Q: How does a small helical binder cover a patch of hydrophobic side chains while accommodating the polar and charged groups around it? That is the problem posed by this site on an anti-sigma factor antagonist from Bacillaceae.

The target sequence is: MIKTIQEQDGWVKVQLEGDIYFEEASIIREQLIKYAESGCVYFDFDFSNVTSLDSSGLGVLTAIYKRAAEHNGQVKISNPQGPVKEIFEFTKLDGLFRVEEN

The starting minibinder, 77 residues long, is: SKSVSEEISELIFSLFKALIEIKGEARKKKKKKELEEAKKRLESLKPSKEAEEELKRALRYLKIAMEAIKILEADNQ

A: The binder uses two helices. From helix 1, its I12, F13, F16 and I20 cover target residues including F90, L93, L96 and Y65. Helix 3 runs from a hydrogen bond between binder Y61 and target E86 to a salt bridge between binder D75 and target R29. All structures and outcomes here come from computational prediction, not measurement.

Q: Each candidate is compared with the parent, the best design so far. What happens with the binder mutations I8→W and F16→S?

A: The candidate underperforms in silico by a wide margin. In the parent, both sit on helix 1, where I8 grazes target F90 and F16 rests against target T62 and L93. The candidate cannot be placed reliably, so its contacts are unknown. Serine probably leaves a hydrophobic hollow unfilled, though the bulky tryptophan may share the blame.

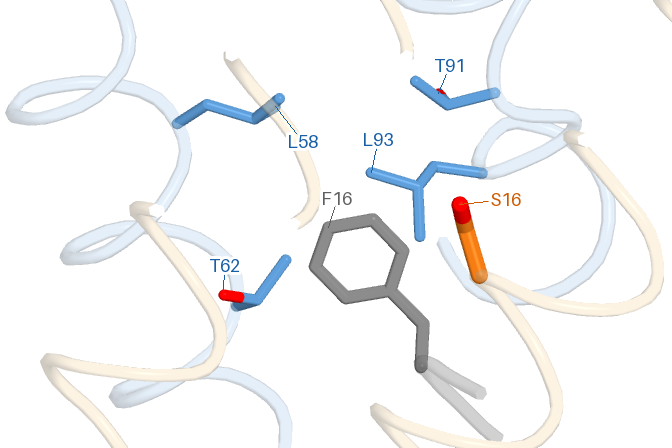
F16→S is overlaid on the parent's pose near target L58, T62, T91 and L93, with the old side chain gray, the new one orange and target residues blue. Here and below, any dashes link polar atoms that lie close in one sampled model; the description keeps to bonds found in a majority of the models.

Q: What about I71→L with D75→E, on helix 3?

A: This pair outperforms the parent in silico and is carried forward. Binder I71 lies against target S56 and G59, whereas L71 only brushes S55 and S56. Binder E75 keeps the salt bridge to target R29 but gives up the contact with A63. Elsewhere, binder I8 and L62 gain packing against target F90, as does binder I64 against target D54, while binder N76 loses its packing against target K66. The helices may settle better overall, but neither mutation can be credited alone.

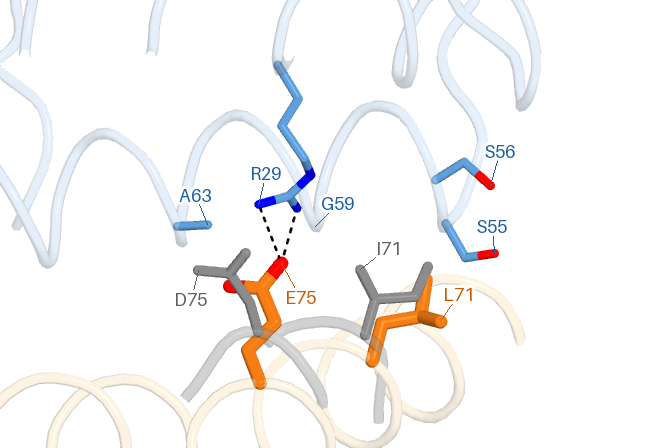
I71→L and D75→E appear with target R29, S55, S56, G59 and A63.

Q: And L11→I with L71→K?

A: In silico it underperforms severely, with no dependable pose. Binder L11, on helix 1, has no steady target contact, and L71 only skims target S55 and S56. Lysine may bring a charge too close to the target to stay well hydrated, or branched isoleucine may disturb helix 1.

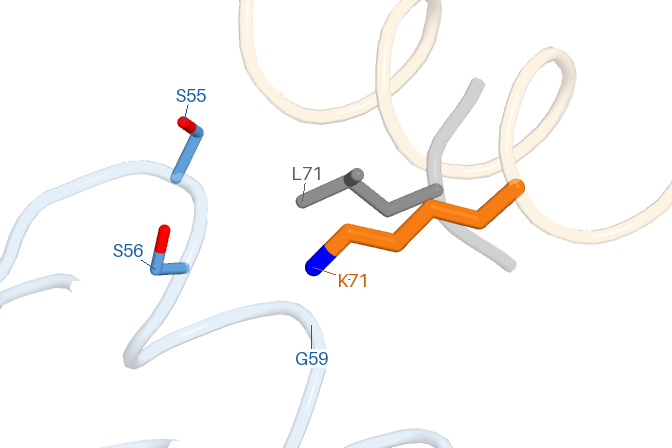
L71→K is overlaid on the parent's pose beside target S55, S56 and G59.

Q: Suppose L11→I comes with L62→A instead?

A: That also underperforms heavily in silico, and its placement is uncertain. In the parent, binder L62 reaches from helix 3 to target F90, and alanine is probably too short to do so. Because L11→I is present again, the cause remains ambiguous.

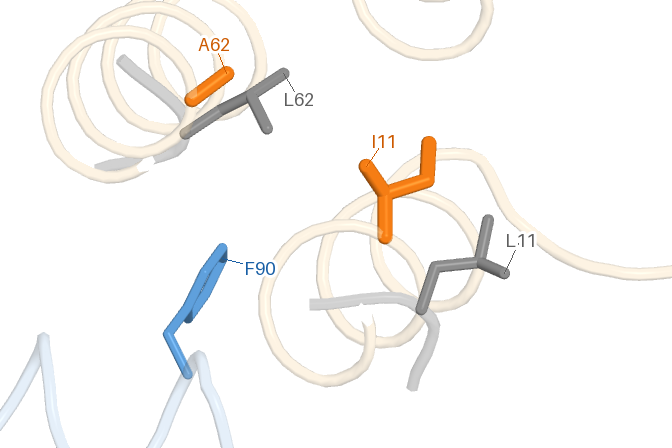
L62→A and L11→I are shown with target F90.

Q: What does the charge reversal E10→K do?

A: It ties with the parent in silico and is not kept. Binder E10, on helix 1, lies against target K92, while K10 hardly meets it. Two lysines might be expected to repel, but these flexible side chains can presumably move apart at little cost.

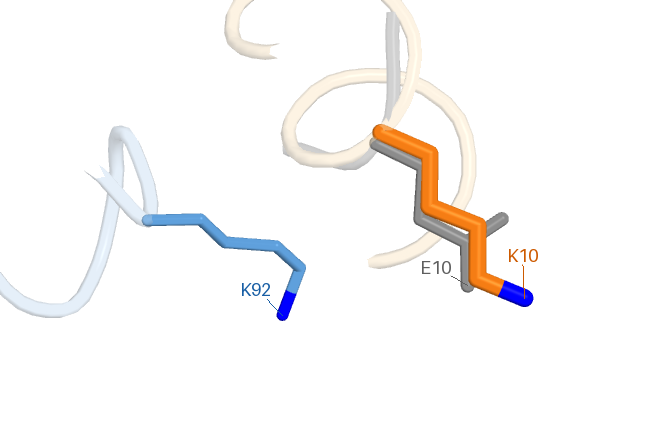
E10→K is shown beside target K92.

Q: How does L72→F fare?

A: It underperforms in silico. Binder L72, on helix 3, sits against target T62 and A63. Phenylalanine keeps both and adds K66, while binder L71 and E75 gain packing against target S55 and R29, respectively. The added contacts do not explain the decline, though a rigid ring may fit this surface less comfortably than leucine.

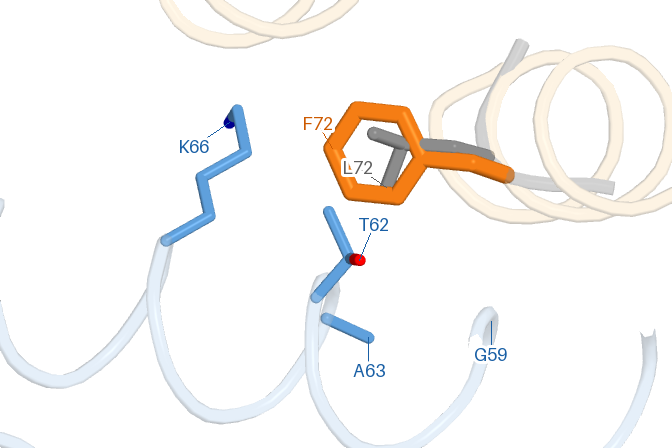
L72→F appears among target G59, T62, A63 and K66.

Q: And the opposite exchange on helix 1, F13→L?

A: This candidate underperforms the parent in silico too. Either side chain touches target K92 and L96, so no partner is lost. The broader aromatic face plausibly covers that leucine and the lysine's hydrocarbon stem more fully.

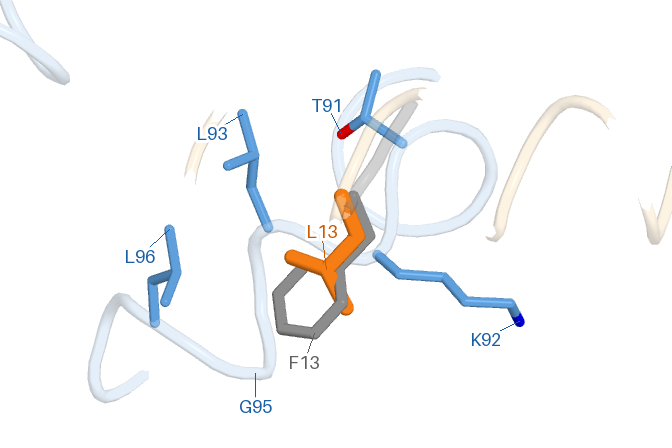
F13→L appears with target T91, K92, L93, G95 and L96.

Q: What comes of A68→M?

A: It underperforms drastically in silico. Binder A68, on helix 3, fits against target S55 and L58, and no trustworthy pose emerges with methionine. Where a methyl group already reaches the target, a longer side chain probably forces the surfaces apart.

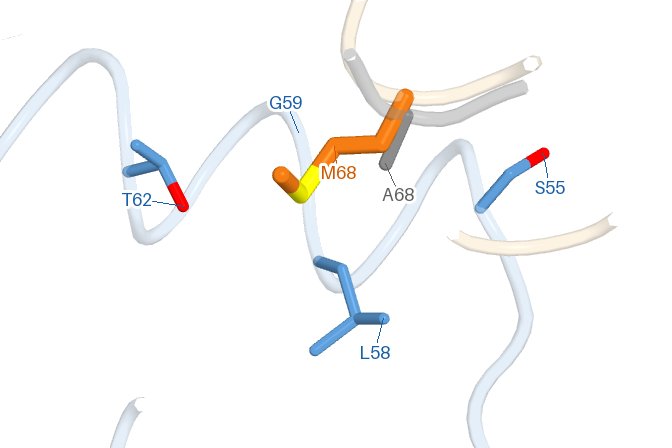
A68→M is shown with target S55, L58, G59 and T62.

Q: How about S14→K with L62→A?

A: In silico, the pair greatly underperforms and yields no reliable pose. Binder S14, on helix 1, has no consistent target contact, whereas L62 meets target F90. Both candidates carrying L62→A fare very poorly, which suggests that the leucine matters, although neither isolates it.

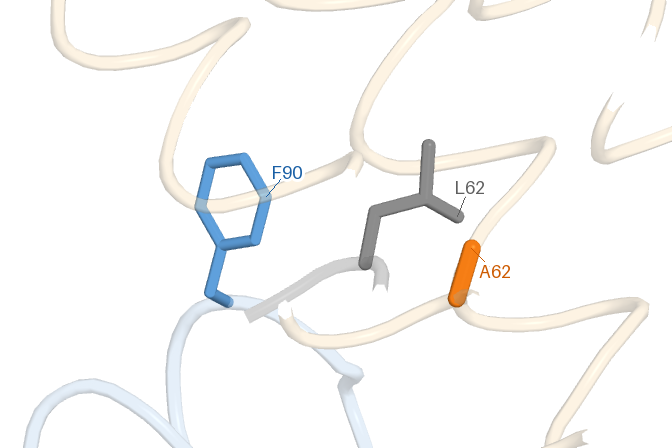
L62→A is shown beside target F90.

Q: What about I20→Q together with I22→V?

A: Together they underperform in silico. Binder Q20 still lies against target Y65 and K66, as I20 does. In the following loop, V22 loses the contact that I22 makes with target K66, and binder I8 also stops packing against target F90. A polar amide may suit the tyrosine ring less well than isoleucine does, but the two effects cannot be separated.

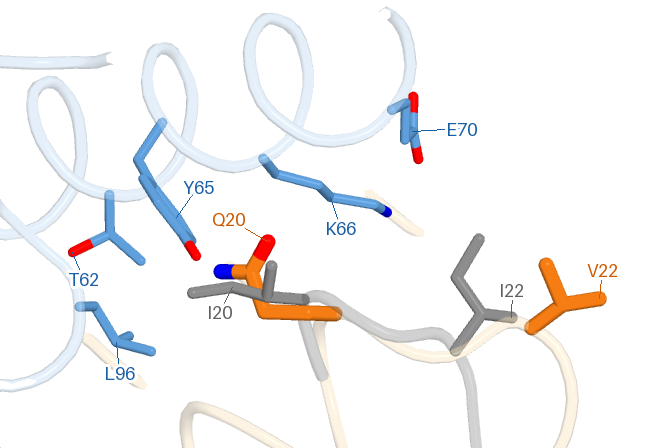
I20→Q and I22→V appear with target T62, Y65, K66, E70 and L96.

Q: And I20→E with L72→F?

A: This combination underperforms sharply in silico. The parent's I20 meets target Y65 and K66, and its L72 meets target T62 and A63, but the candidate has no dependable placement. Since L72→F alone costs less, glutamate probably adds harm, perhaps because partly burying its charge outweighs any attraction to target K66.

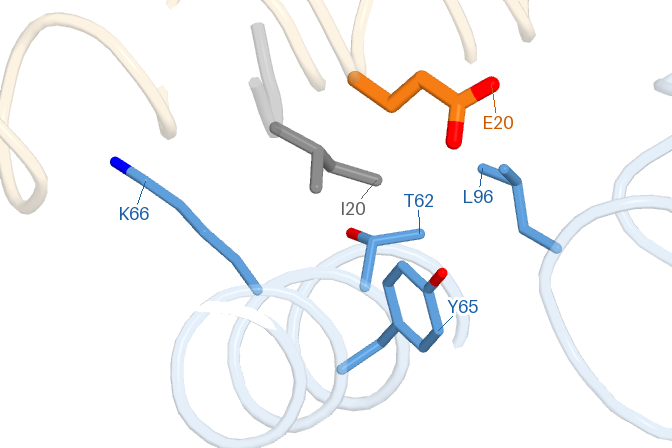
I20→E is overlaid on the parent's pose near target T62, Y65, K66 and L96.

Q: What does A58→N do?

A: It outperforms in silico and becomes the new parent. Binder A58, on helix 3, scarcely reaches target F90, while asparagine packs against it. The gain plausibly comes from extra reach, since even a polar side chain can lie along an aromatic ring.

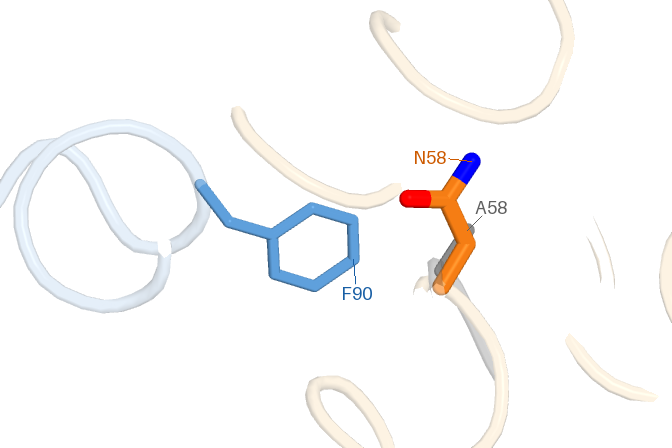
A58→N is shown next to target F90.

Q: And the same exchange in a loop, A51→N?

A: The candidate outperforms its parent in silico, so N51 is kept as well. Neither alanine nor asparagine makes a steady target contact here, so contacts offer no explanation. Asparagine often suits turns and may help the loop before helix 3.

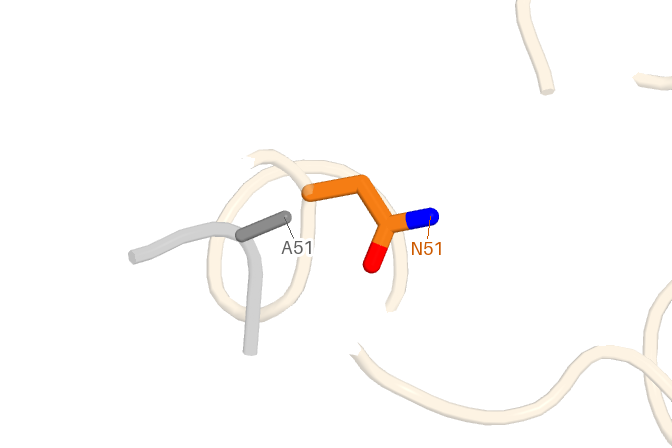
A51→N is shown with no target residue close enough to draw.

Q: What happens with I22→G?

A: In silico it outperforms the parent and is carried forward. Binder I22 leans on target K66, whereas glycine has no lasting target contact. Valine also loses that contact, in a candidate that underperforms but includes I20→Q. The benefit may therefore come from the backbone freedom that glycine gives the loop.

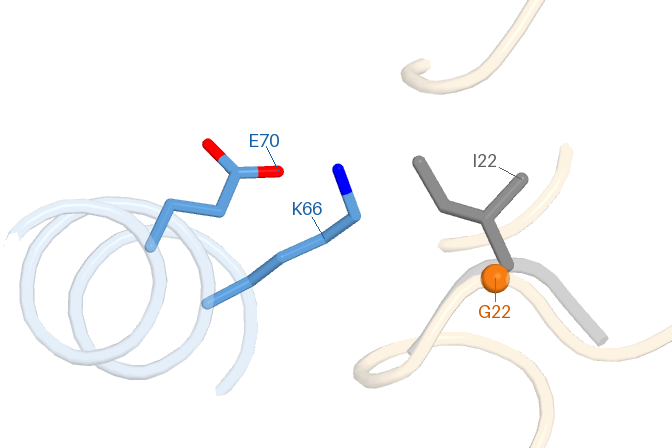
I22→G appears with target K66 and E70.

Q: How does R57→N compare?

A: It comes out about level in silico, and the parent stays. Both side chains only graze target E86 from helix 3, so the arginine's opposite charge apparently contributes little.

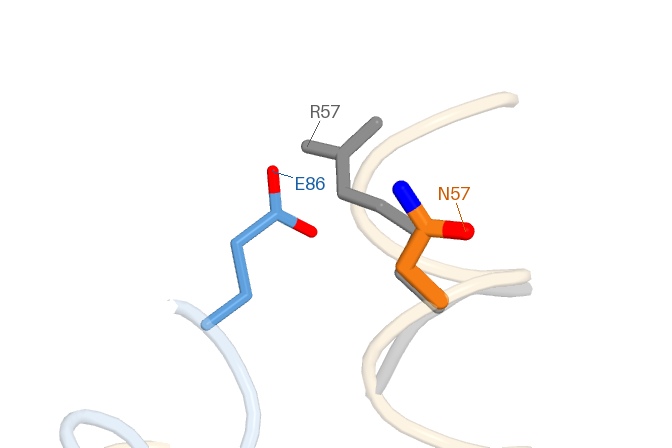
R57→N is shown beside target E86.

Q: And I8→T with S14→A?

A: The pair roughly matches the parent in silico and is not adopted. Binder I8 packs against target F90 and T8 merely brushes it, while position 14 has no steady contact either way. That packing seems dispensable, unless helix-favoring alanine offsets its loss.

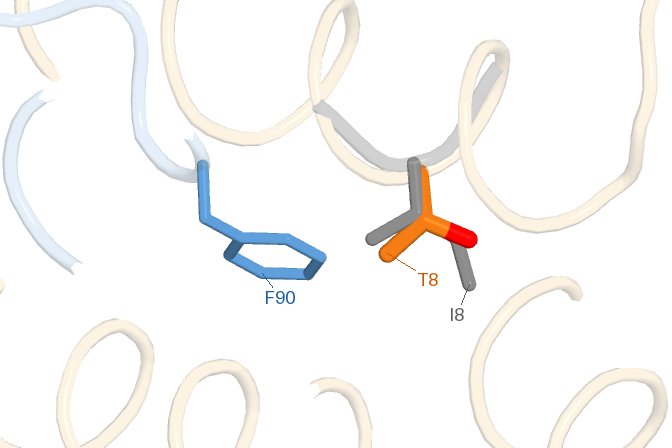
I8→T is shown beside target F90.

Q: Which design is best overall?

A: The one carrying I71→L, D75→E, A58→N, A51→N and I22→G. It far outperforms the start in silico, and its interface is predicted with confidence.

Its sequence is: SKSVSEEISELIFSLFKALIEGKGEARKKKKKKELEEAKKRLESLKPSKENEEELKRNLRYLKIAMEAIKLLEAENQ

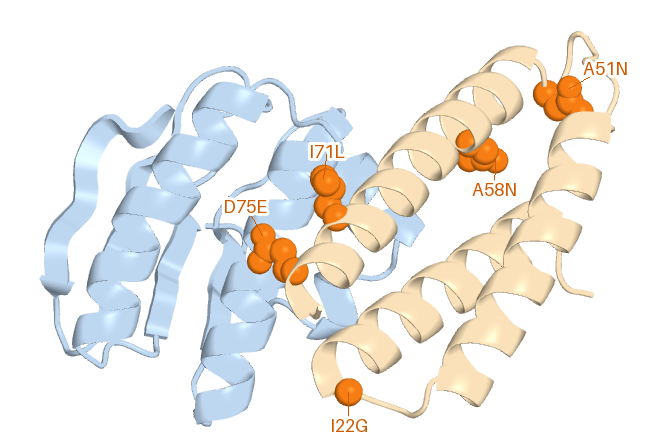
The whole final complex has the target in pale blue and the binder in pale orange, with side chains that differ from the start as orange spheres.

Q: So what does this target want from a binder?

A: The predictions favor surrounding target F90 with binder I12, N58, Y61 and L62, while binder S9 hydrogen-bonds to its backbone and Y61 to target E86. Along helix 1, they favor phenylalanine at 13 and, on evidence from paired mutations, a large hydrophobic residue at 16 and a nonpolar one at 20. Along helix 3, they favor small alanine at 68, leucine over phenylalanine at 72, and L71 together with E75, which pairs with target R29. In the binder's loops, G22 and N51 are preferred despite having no steady target contact.

The predictions argue against bulk at binder position 68 and, less certainly, against shrinking 16 or 62 or placing glutamate at 20 or lysine at 71. Changing the charge at binder 10 or 57 makes little computed difference.